Mutating a minibinder against a TPM domain-containing protein

The target is a TPM domain-containing protein from Betaproteobacteria.

Target sequence: MAELSKNQRLWKHFTTTRRVVTRALPDESMALVEKSIGMAERGSSGQVRLVVECHWPLLHVAQQSARSRALEWFSHLRVWDTEYNNGVLIYLLFAERDVEILADRGFNGKVSAAQWEAICQLMESNFREGRFDNGLAEGVAAIGDLLRQHFPADMGKNEQPDRPLIV

Starting binder: MEKLVREFLRRARRFFRDRDLDDEEADEALEQFTEALKNASEELFDEFFNLFAAFLKALGFSFSREEAWSFFRYLVRELRR

Predicted starting complex, target first:
Amino acid sequence: MAELSKNQRLWKHFTTTRRVVTRALPDESMALVEKSIGMAERGSSGQVRLVVECHWPLLHVAQQSARSRALEWFSHLRVWDTEYNNGVLIYLLFAERDVEILADRGFNGKVSAAQWEAICQLMESNFREGRFDNGLAEGVAAIGDLLRQHFPADMGKNEQPDRPLIV
Amino acid sequence: MEKLVREFLRRARRFFRDRDLDDEEADEALEQFTEALKNASEELFDEFFNLFAAFLKALGFSFSREEAWSFFRYLVRELRR
Repeated sequence: MAELSKNQRLWKHFTTTRRVVTRALPDESMALVEKSIGMAERGSSGQVRLVVECHWPLLHVAQQSARSRALEWFSHLRVWDTEYNNGVLIYLLFAERDVEILADRGFNGKVSAAQWEAICQLMESNFREGRFDNGLAEGVAAIGDLLRQHFPADMGKNEQPDRPLIV
Repeated sequence: MEKLVREFLRRARRFFRDRDLDDEEADEALEQFTEALKNASEELFDEFFNLFAAFLKALGFSFSREEAWSFFRYLVRELRR
């Protein structure tokens, strides 16, 4: 975890414009990540969604956590709406290069908090070196492995859009 | 103070244009900052003042802390009128 002062966090959110994010994750990179999501869902009944949020309104930076914001997105996108309660949201707060993974309750007792954290650290280590598409693709692949391990399927239907969002 | 605001806006737009924003995008980025100043509670003033002071330095202003505070207070007052 990067230890940013409140002033450093505000500056990062203020200066991390949408353009900064789309230069780091251009359309071809997002298309590759979308393809990786599709591949991660193969052989399982699970669903993976990705949200990249560029920054927060500055007033919110002091008042919310990345996890609480990820929960809002999980609800808004209805990631909970899967047959086996096995939707997974990857939430990237780009301004802070902070990743949250929210897995629905079908994963309870199957995948530990430490396992989810290891995937977050895998992605964040790539982000620290500027490899954003590789970090996302590797994280998505790791989640795909968990989906196939715990929710093997008959080539189940895609219940969620695979397209990543940049917001 | 109106001239100072115009100079601030000109430099702020250039700051964002140097980062490949068009004029509309630069104005949106500035609105994020001014909306925060408009709506911040007193307990956040130190944090937003420190951000503002850092931004003034990034824009090349040579303000003392007192001058930066006076300008900050002026902007907050004008945004809330």

All structures and outcomes here were computed, so every statement about binding is a prediction rather than a measurement.

Trial 1 changed the binder's Asp20 to Asn, Ala40 to Val, Glu47 to Arg and Leu51 to Gly. The loop residues Asp20 and Ala40 had formed a salt bridge with the target's Arg23 and grazed its Leu59, respectively. In helix 3, Glu47 had paired with the target's Lys6, and Leu51 had rested against its Leu10, Trp11 and Phe14. The variant ranked far worse than the starting design, which remained the incumbent. It could not be placed reliably on the target. Glycine is a natural suspect, since it removes a hydrophobic side chain and weakens a helix, but the lost charge pairs may also have mattered.

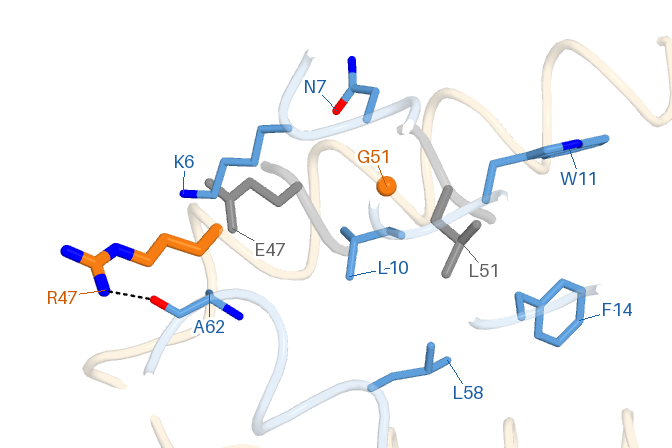
Glu47 to Arg and Leu51 to Gly near the target's Lys6, Leu10, Trp11 and Phe14, with old side chains in gray, new ones in orange and target residues in blue. Each close-up shows one of several predicted models, with close polar atoms joined by dashes; the text goes by what most predictions agree on, which may be fewer bonds.

Trial 2 mutated Phe55 to Ile in binder helix 3, where the ring had lain against the target's Trp11 and Phe14. This underperformed in silico and was dropped. Isoleucine reached the same aromatic residues, but the neighboring Leu51 lost touch with the target's Phe14. A side chain that branches close to the backbone may fit this spot poorly and disturb the packing around it.

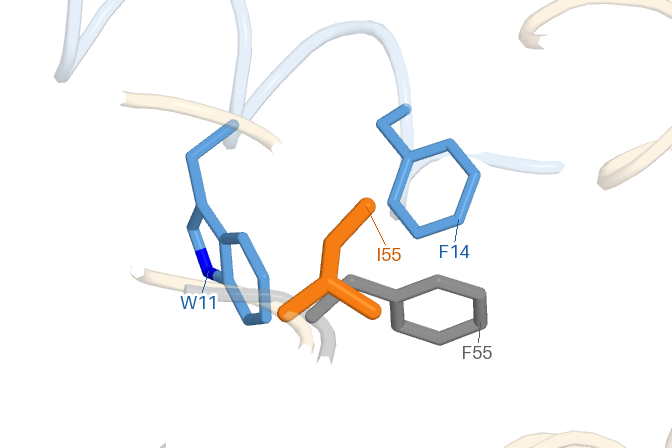
Phe55 to Ile beside the target's Trp11 and Phe14.

Trial 3 changed Gln32 to Arg in binder helix 2. The glutamine had leaned on the target's Leu58. The mutant outperformed the starting design in silico and became the incumbent. Arg32 hydrogen-bonded to the target's backbone at His13, Phe14 and Trp56, and both bonded to and lay against its His55. Arginine's reach and multiple hydrogen-bond donors probably let it engage backbone carbonyls that glutamine had left unused.

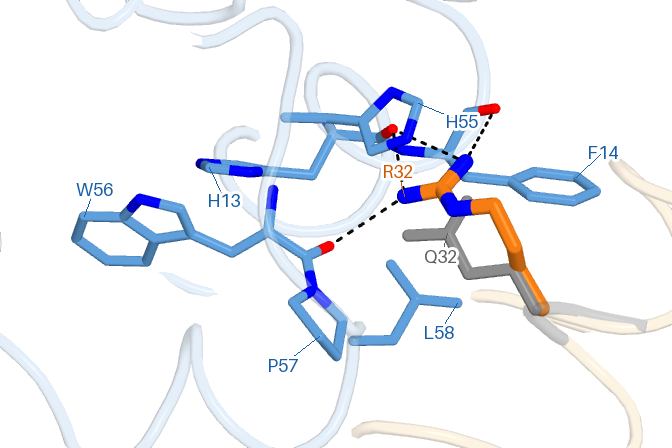
Gln32 to Arg among the target's His13, Phe14, His55, Trp56 and Leu58.

Trial 4 combined Phe15 to Leu, Ala29 to Ser, Phe48 to Tyr and Ala54 to Val. Phe15, in binder helix 1, had contacted the target's Trp11 and Thr15, while Ala29, in helix 2, had brushed its Phe14. In helix 3, Phe48 had met the target's Leu10, Leu58 and Leu59, and Ala54 its Trp11. The set ranked far worse and was discarded. The binder shifted, leaving Leu15 with only the target's Trp11, Tyr48 with only its Leu59, and Val54 against its Asn7. Ser29 bonded to the backbone of the target's Phe14, while binder Asp20 lost its salt bridge. A hydroxyl among leucines may have been unwelcome, though no mutation was isolated.

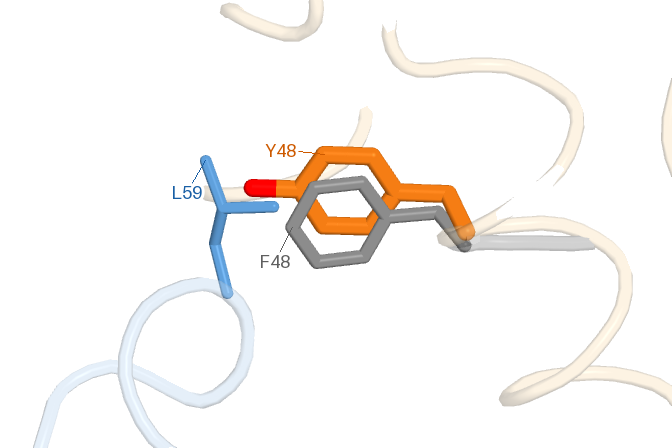
Phe48 to Tyr beside the target's Leu59, with the old binder laid onto the new pose.

Trial 5 took binder Arg32 to Thr, at the position bonded to the target's His55 and nearby backbone. It underperformed the incumbent in silico by a wide margin, so arginine stayed. Threonine only skimmed the target's Phe14, His55 and Leu58. It was presumably too short to make the hydrogen bonds.

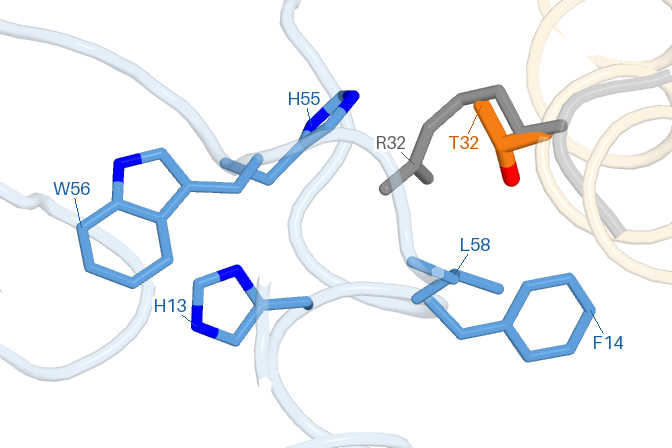
Arg32 to Thr near the target's His13, Phe14, His55, Trp56 and Leu58.

Trial 6 made the mutations Phe15 to Leu, Arg32 to Asn, Asn50 to Val and Phe55 to Asp. Both binder phenylalanines had touched the target's Trp11, Arg32 had held its His55 and backbone, and Asn50, in helix 3, had sat against its Asn7. This variant ranked far worse and was rejected. No dependable binding arrangement emerged. Shortening residue 32 had already proved costly, and aspartate at 55 would put a charge against aromatic rings, so either could have contributed.

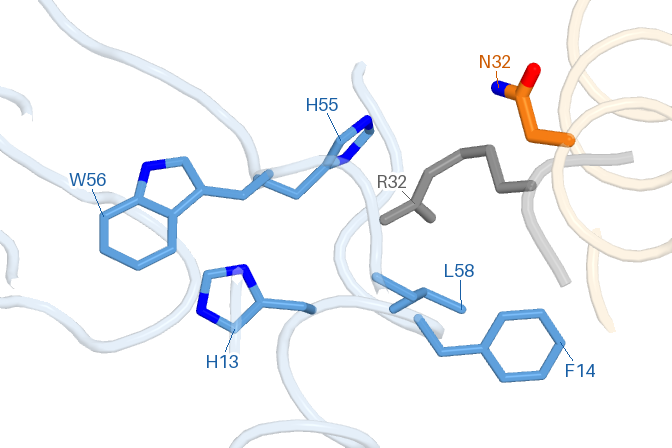
Arg32 to Asn near the target's His13, Phe14, His55 and Trp56, with the variant laid onto the earlier design's pose.

Trial 7 changed Leu21 to Asp, Phe33 to Leu, Glu47 to Leu and Ala54 to Arg. Binder Leu21, in the loop after helix 1, had touched the target's Thr17 and Arg19, and Phe33, in helix 2, its Phe14 and Leu58. In the incumbent, Glu47 only grazed the target's Lys6, Asn7, Leu10 and Ala62, while Ala54 contacted its Trp11. The combination ranked better, and all four mutations were carried forward. Asp21 hydrogen-bonded to the target's Thr17, Leu33 kept its Phe14, Leu47 settled against its Lys6, Asn7 and Leu10, and Arg54 lay along its Trp11. Binder Glu25 traded its salt bridge to the target's Arg19 for simple contact, and Arg32 lost its bond to the target's Trp56. Fuller nonpolar packing at 47 and a polar partner for the threonine are plausible benefits, but the credit belongs to the group.

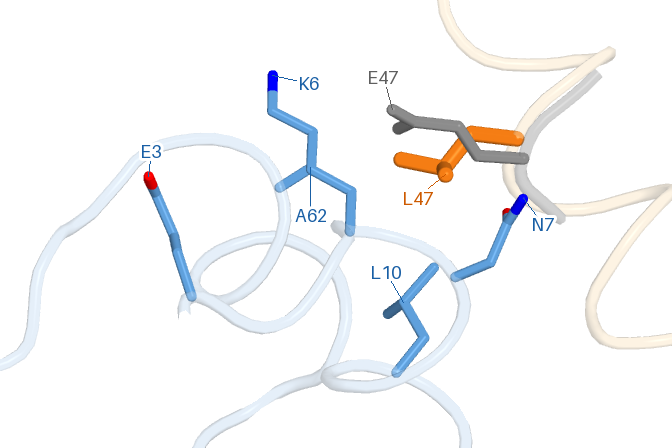
Glu47 to Leu beside the target's Lys6, Asn7, Leu10 and Ala62.

Trial 8 introduced Ala29 to Ser, Leu44 to Gln, Asn50 to Tyr and Arg54 to Gln. Binder Ala29 had lightly touched the target's Phe14, and Leu44, in helix 3, had skirted its Leu59, Ala62 and Gln63. Asn50 and Arg54 had contacted the target's Asn7 and Trp11, respectively. The ranking was essentially unchanged, and the incumbent stood. Tyr50 and Gln54 kept those partners, while Ser29 and Gln44 remained marginal. These positions appear permissive, which also makes Ser29 an unlikely sole cause of the drop in trial 4.

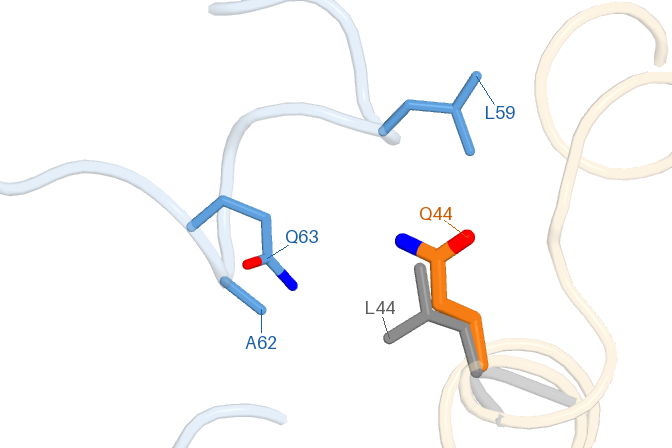
Leu44 to Gln near the target's Leu59, Ala62 and Gln63.

Trial 9 mutated Phe8 to Ile in binder helix 1, where the ring had made no lasting contact with the target. It ranked about level with the incumbent and was not kept. Isoleucine also stayed off the interface, which probably explains the result, although binder Ala29 now rested on the target's Phe14.

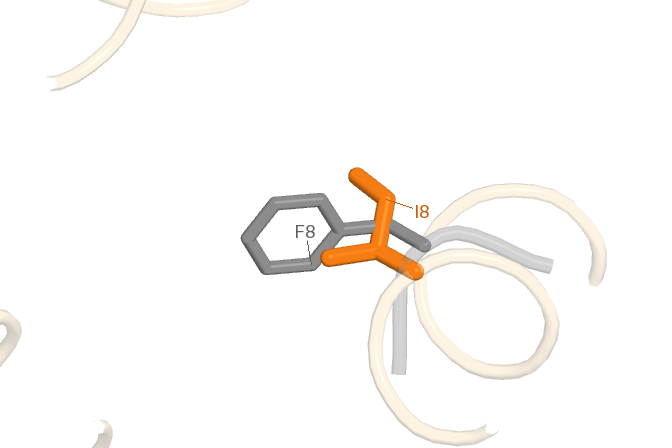
Phe8 to Ile, with no target residue close enough to be drawn.

Trial 10 changed binder Asn50, which lay against the target's Asn7, to Ser. In silico the two designs performed alike, so Asn50 stayed. Ser50 hydrogen-bonded to the target's Asn7, as did binder Arg54. Such bonds may add little when they merely replace bonds to water.

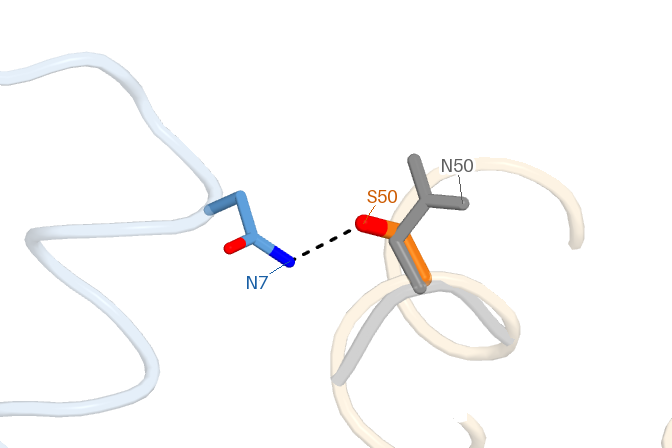
Asn50 to Ser beside the target's Asn7.

Trial 11 replaced Asp20 with Gly in the binder loop. The aspartate had formed a salt bridge with the target's Arg23 and backbone hydrogen bonds with its Arg19 and Arg23. The mutant ranked neither better nor worse and was set aside. Glycine kept the backbone bond to the target's Arg23, and binder Asp22 picked up a salt bridge to the target's Arg19. Neighboring acids may be able to cover for one another here.

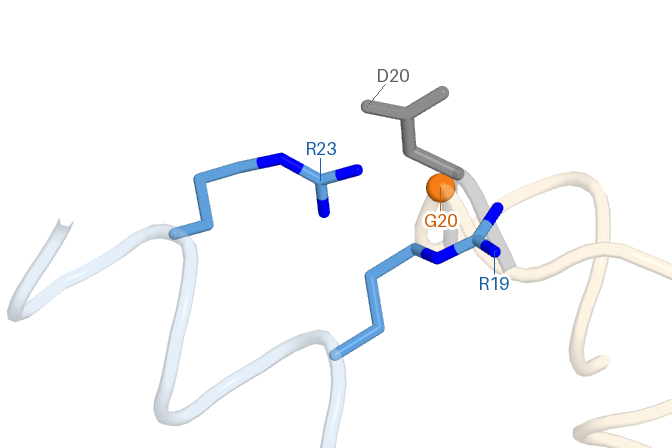
Asp20 to Gly near the target's Arg19 and Arg23.

Trial 12 took binder Leu44 to Lys. The leucine had made only glancing contact with the target's Leu59, Ala62 and Gln63. Again the ranking held steady, and the incumbent was retained. Lys44 rested against the target's Gln63. Together with the earlier glutamine, this suggests a rim position with no need for a hydrophobic residue.

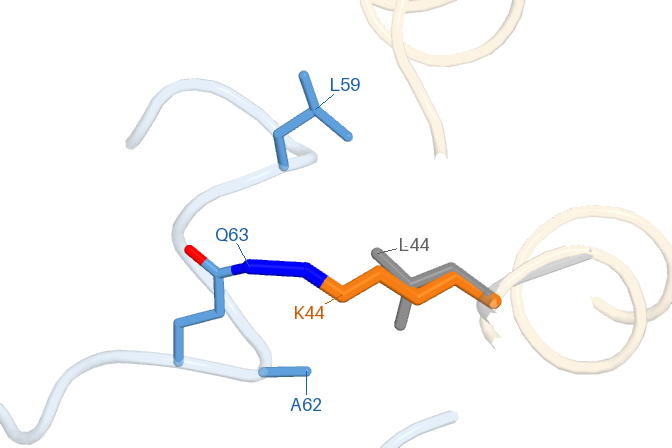
Leu44 to Lys near the target's Leu59, Ala62 and Gln63.

Trial 13 combined Glu25 to Asp, Glu28 to Asn, Glu31 to Arg and Ala40 to Val. In binder helix 2, Glu25 had contacted the target's Thr17 and Arg19, while Glu28 and Glu31 had no regular partner there. Ala40 had grazed the target's Leu59. The variant performed on a par with the incumbent in silico and was not adopted. Asp25 kept only the target's Thr17, Asn28 brushed its His55, Val40 met its Leu59 more fully, and Arg31 stayed clear. These peripheral changes were probably minor or offset each other.

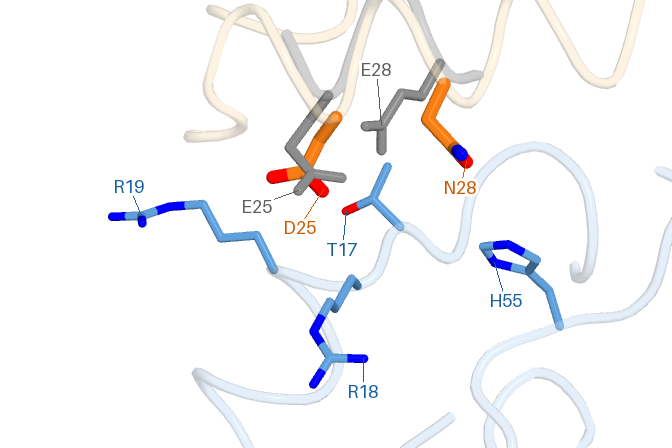
Glu25 to Asp and Glu28 to Asn near the target's Thr17, Arg18, Arg19 and His55.

Trial 14 mutated the binder's own Arg19, at the end of helix 1, to Tyr. It had hydrogen-bonded to the backbone of the target's Thr15 and made a backbone bond with the target's Arg23. The result ranked about the same, leaving the incumbent in place. Tyrosine made no persistent contact, and binder Asp21 lost its bond to the target's Thr17. However, binder Asp18, Asp22 and Glu25 formed new polar links to the target's Arg23, Arg19 and Thr17, respectively, which may have compensated.

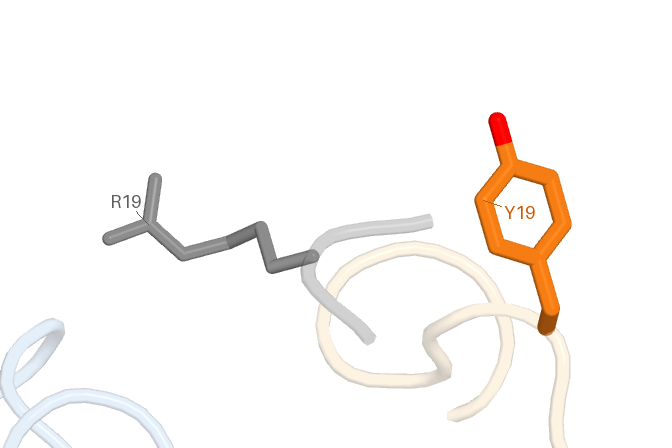
Binder Arg19 to Tyr, with the old binder laid onto the new pose and no target residue close enough to be drawn.

Trial 15 changed Ala29 to Asp, Asn50 to Gln, Arg54 to Ile and Phe55 to Val. Binder Ala29 had brushed the target's Phe14, Asn50 had touched its Asn7, Arg54 its Trp11, and Phe55 both of those aromatic residues. This set underperformed heavily in silico and was discarded. The prediction gave no trustworthy complex. Valine branches near the backbone like the isoleucine of trial 2, and Asp29 would bring a charge close to the target's Phe14, but their effects cannot be separated.

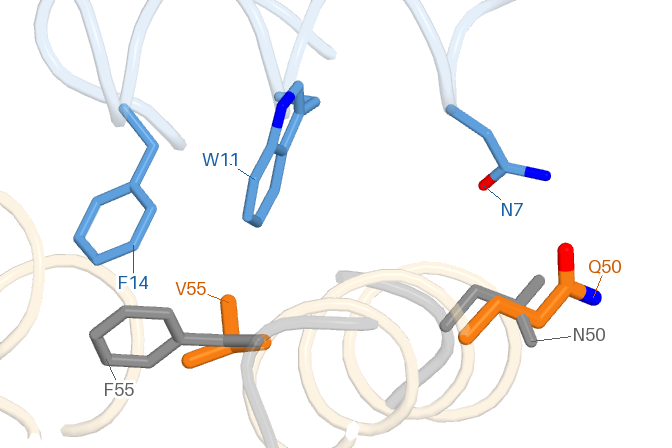
Phe55 to Val and Asn50 to Gln near the target's Asn7, Trp11 and Phe14, with the variant laid onto the earlier design's pose.

Trial 16 made the mutations Arg6 to Glu, Glu31 to Arg, Phe45 to Ala and Phe55 to Leu. The first three, in binder helices 1, 2 and 3, had no consistent target contact, whereas Phe55 lay against the target's Trp11 and Phe14. The variant ranked alongside the incumbent without displacing it. Only Leu55 among the new residues engaged the target, keeping both aromatic partners. Binder Phe15 lost its contacts, while Asp20 gained a bond to the target's Thr17. Leucine's acceptance, albeit with other mutations present, suggests that shape matters more than aromaticity at 55.

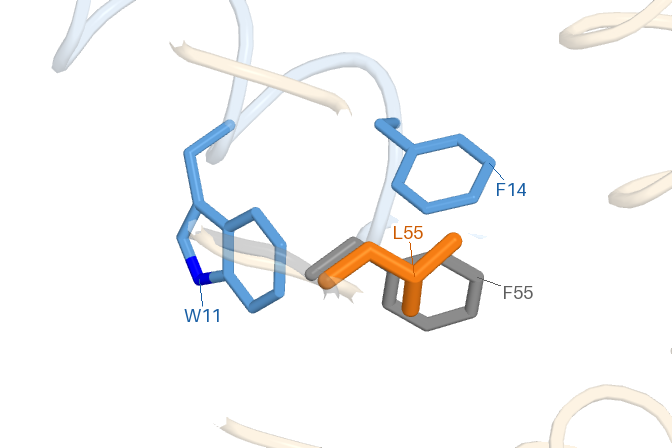
Phe55 to Leu beside the target's Trp11 and Phe14.

The best design overall came from trial 7, carrying Leu21 to Asp, Gln32 to Arg, Phe33 to Leu, Glu47 to Leu and Ala54 to Arg. It ranked far better than the starting design, with a confidently predicted interface.

Final binder: MEKLVREFLRRARRFFRDRDDDDEEADEALERLTEALKNASEELFDLFFNLFARFLKALGFSFSREEAWSFFRYLVRELRR

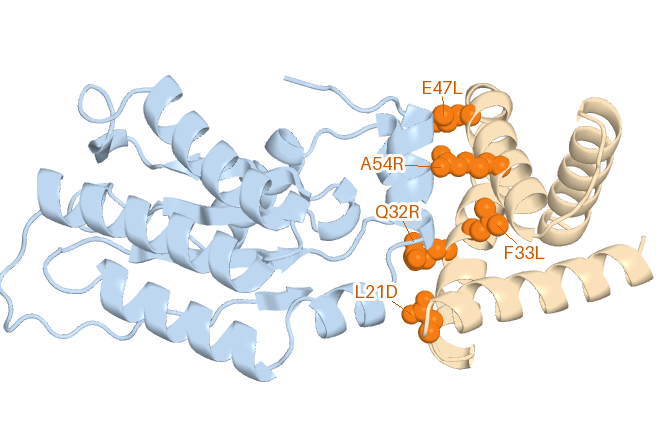
The final complex, with the target in pale blue, the binder in pale orange and side chains that differ from the start as orange spheres.

The predictions favor a binder that covers the target's Leu10, Trp11, Phe14, Leu58 and Leu59 with hydrophobic side chains. Here that job fell mainly to binder Phe15, Phe16, Leu33, Leu47, Phe48, Leu51 and Phe55, with leucine apparently acceptable at 55. The clearest single preference was arginine at binder position 32, long enough to reach the target's His55 and the backbone of its His13 and Phe14. Acidic residues in and around the binder loop suited the target's Thr17, Arg19 and Arg23, though the exact pairings seemed interchangeable, and binder positions 44 and 50 accepted varied side chains.

The predictions argue against a short side chain at binder position 32 and against isoleucine at 55. Valine or aspartate at 55, glycine at 51, tyrosine at 48, aspartate at 29 and leucine at 15 also deserve caution, although they were seen only within combinations that ranked far worse.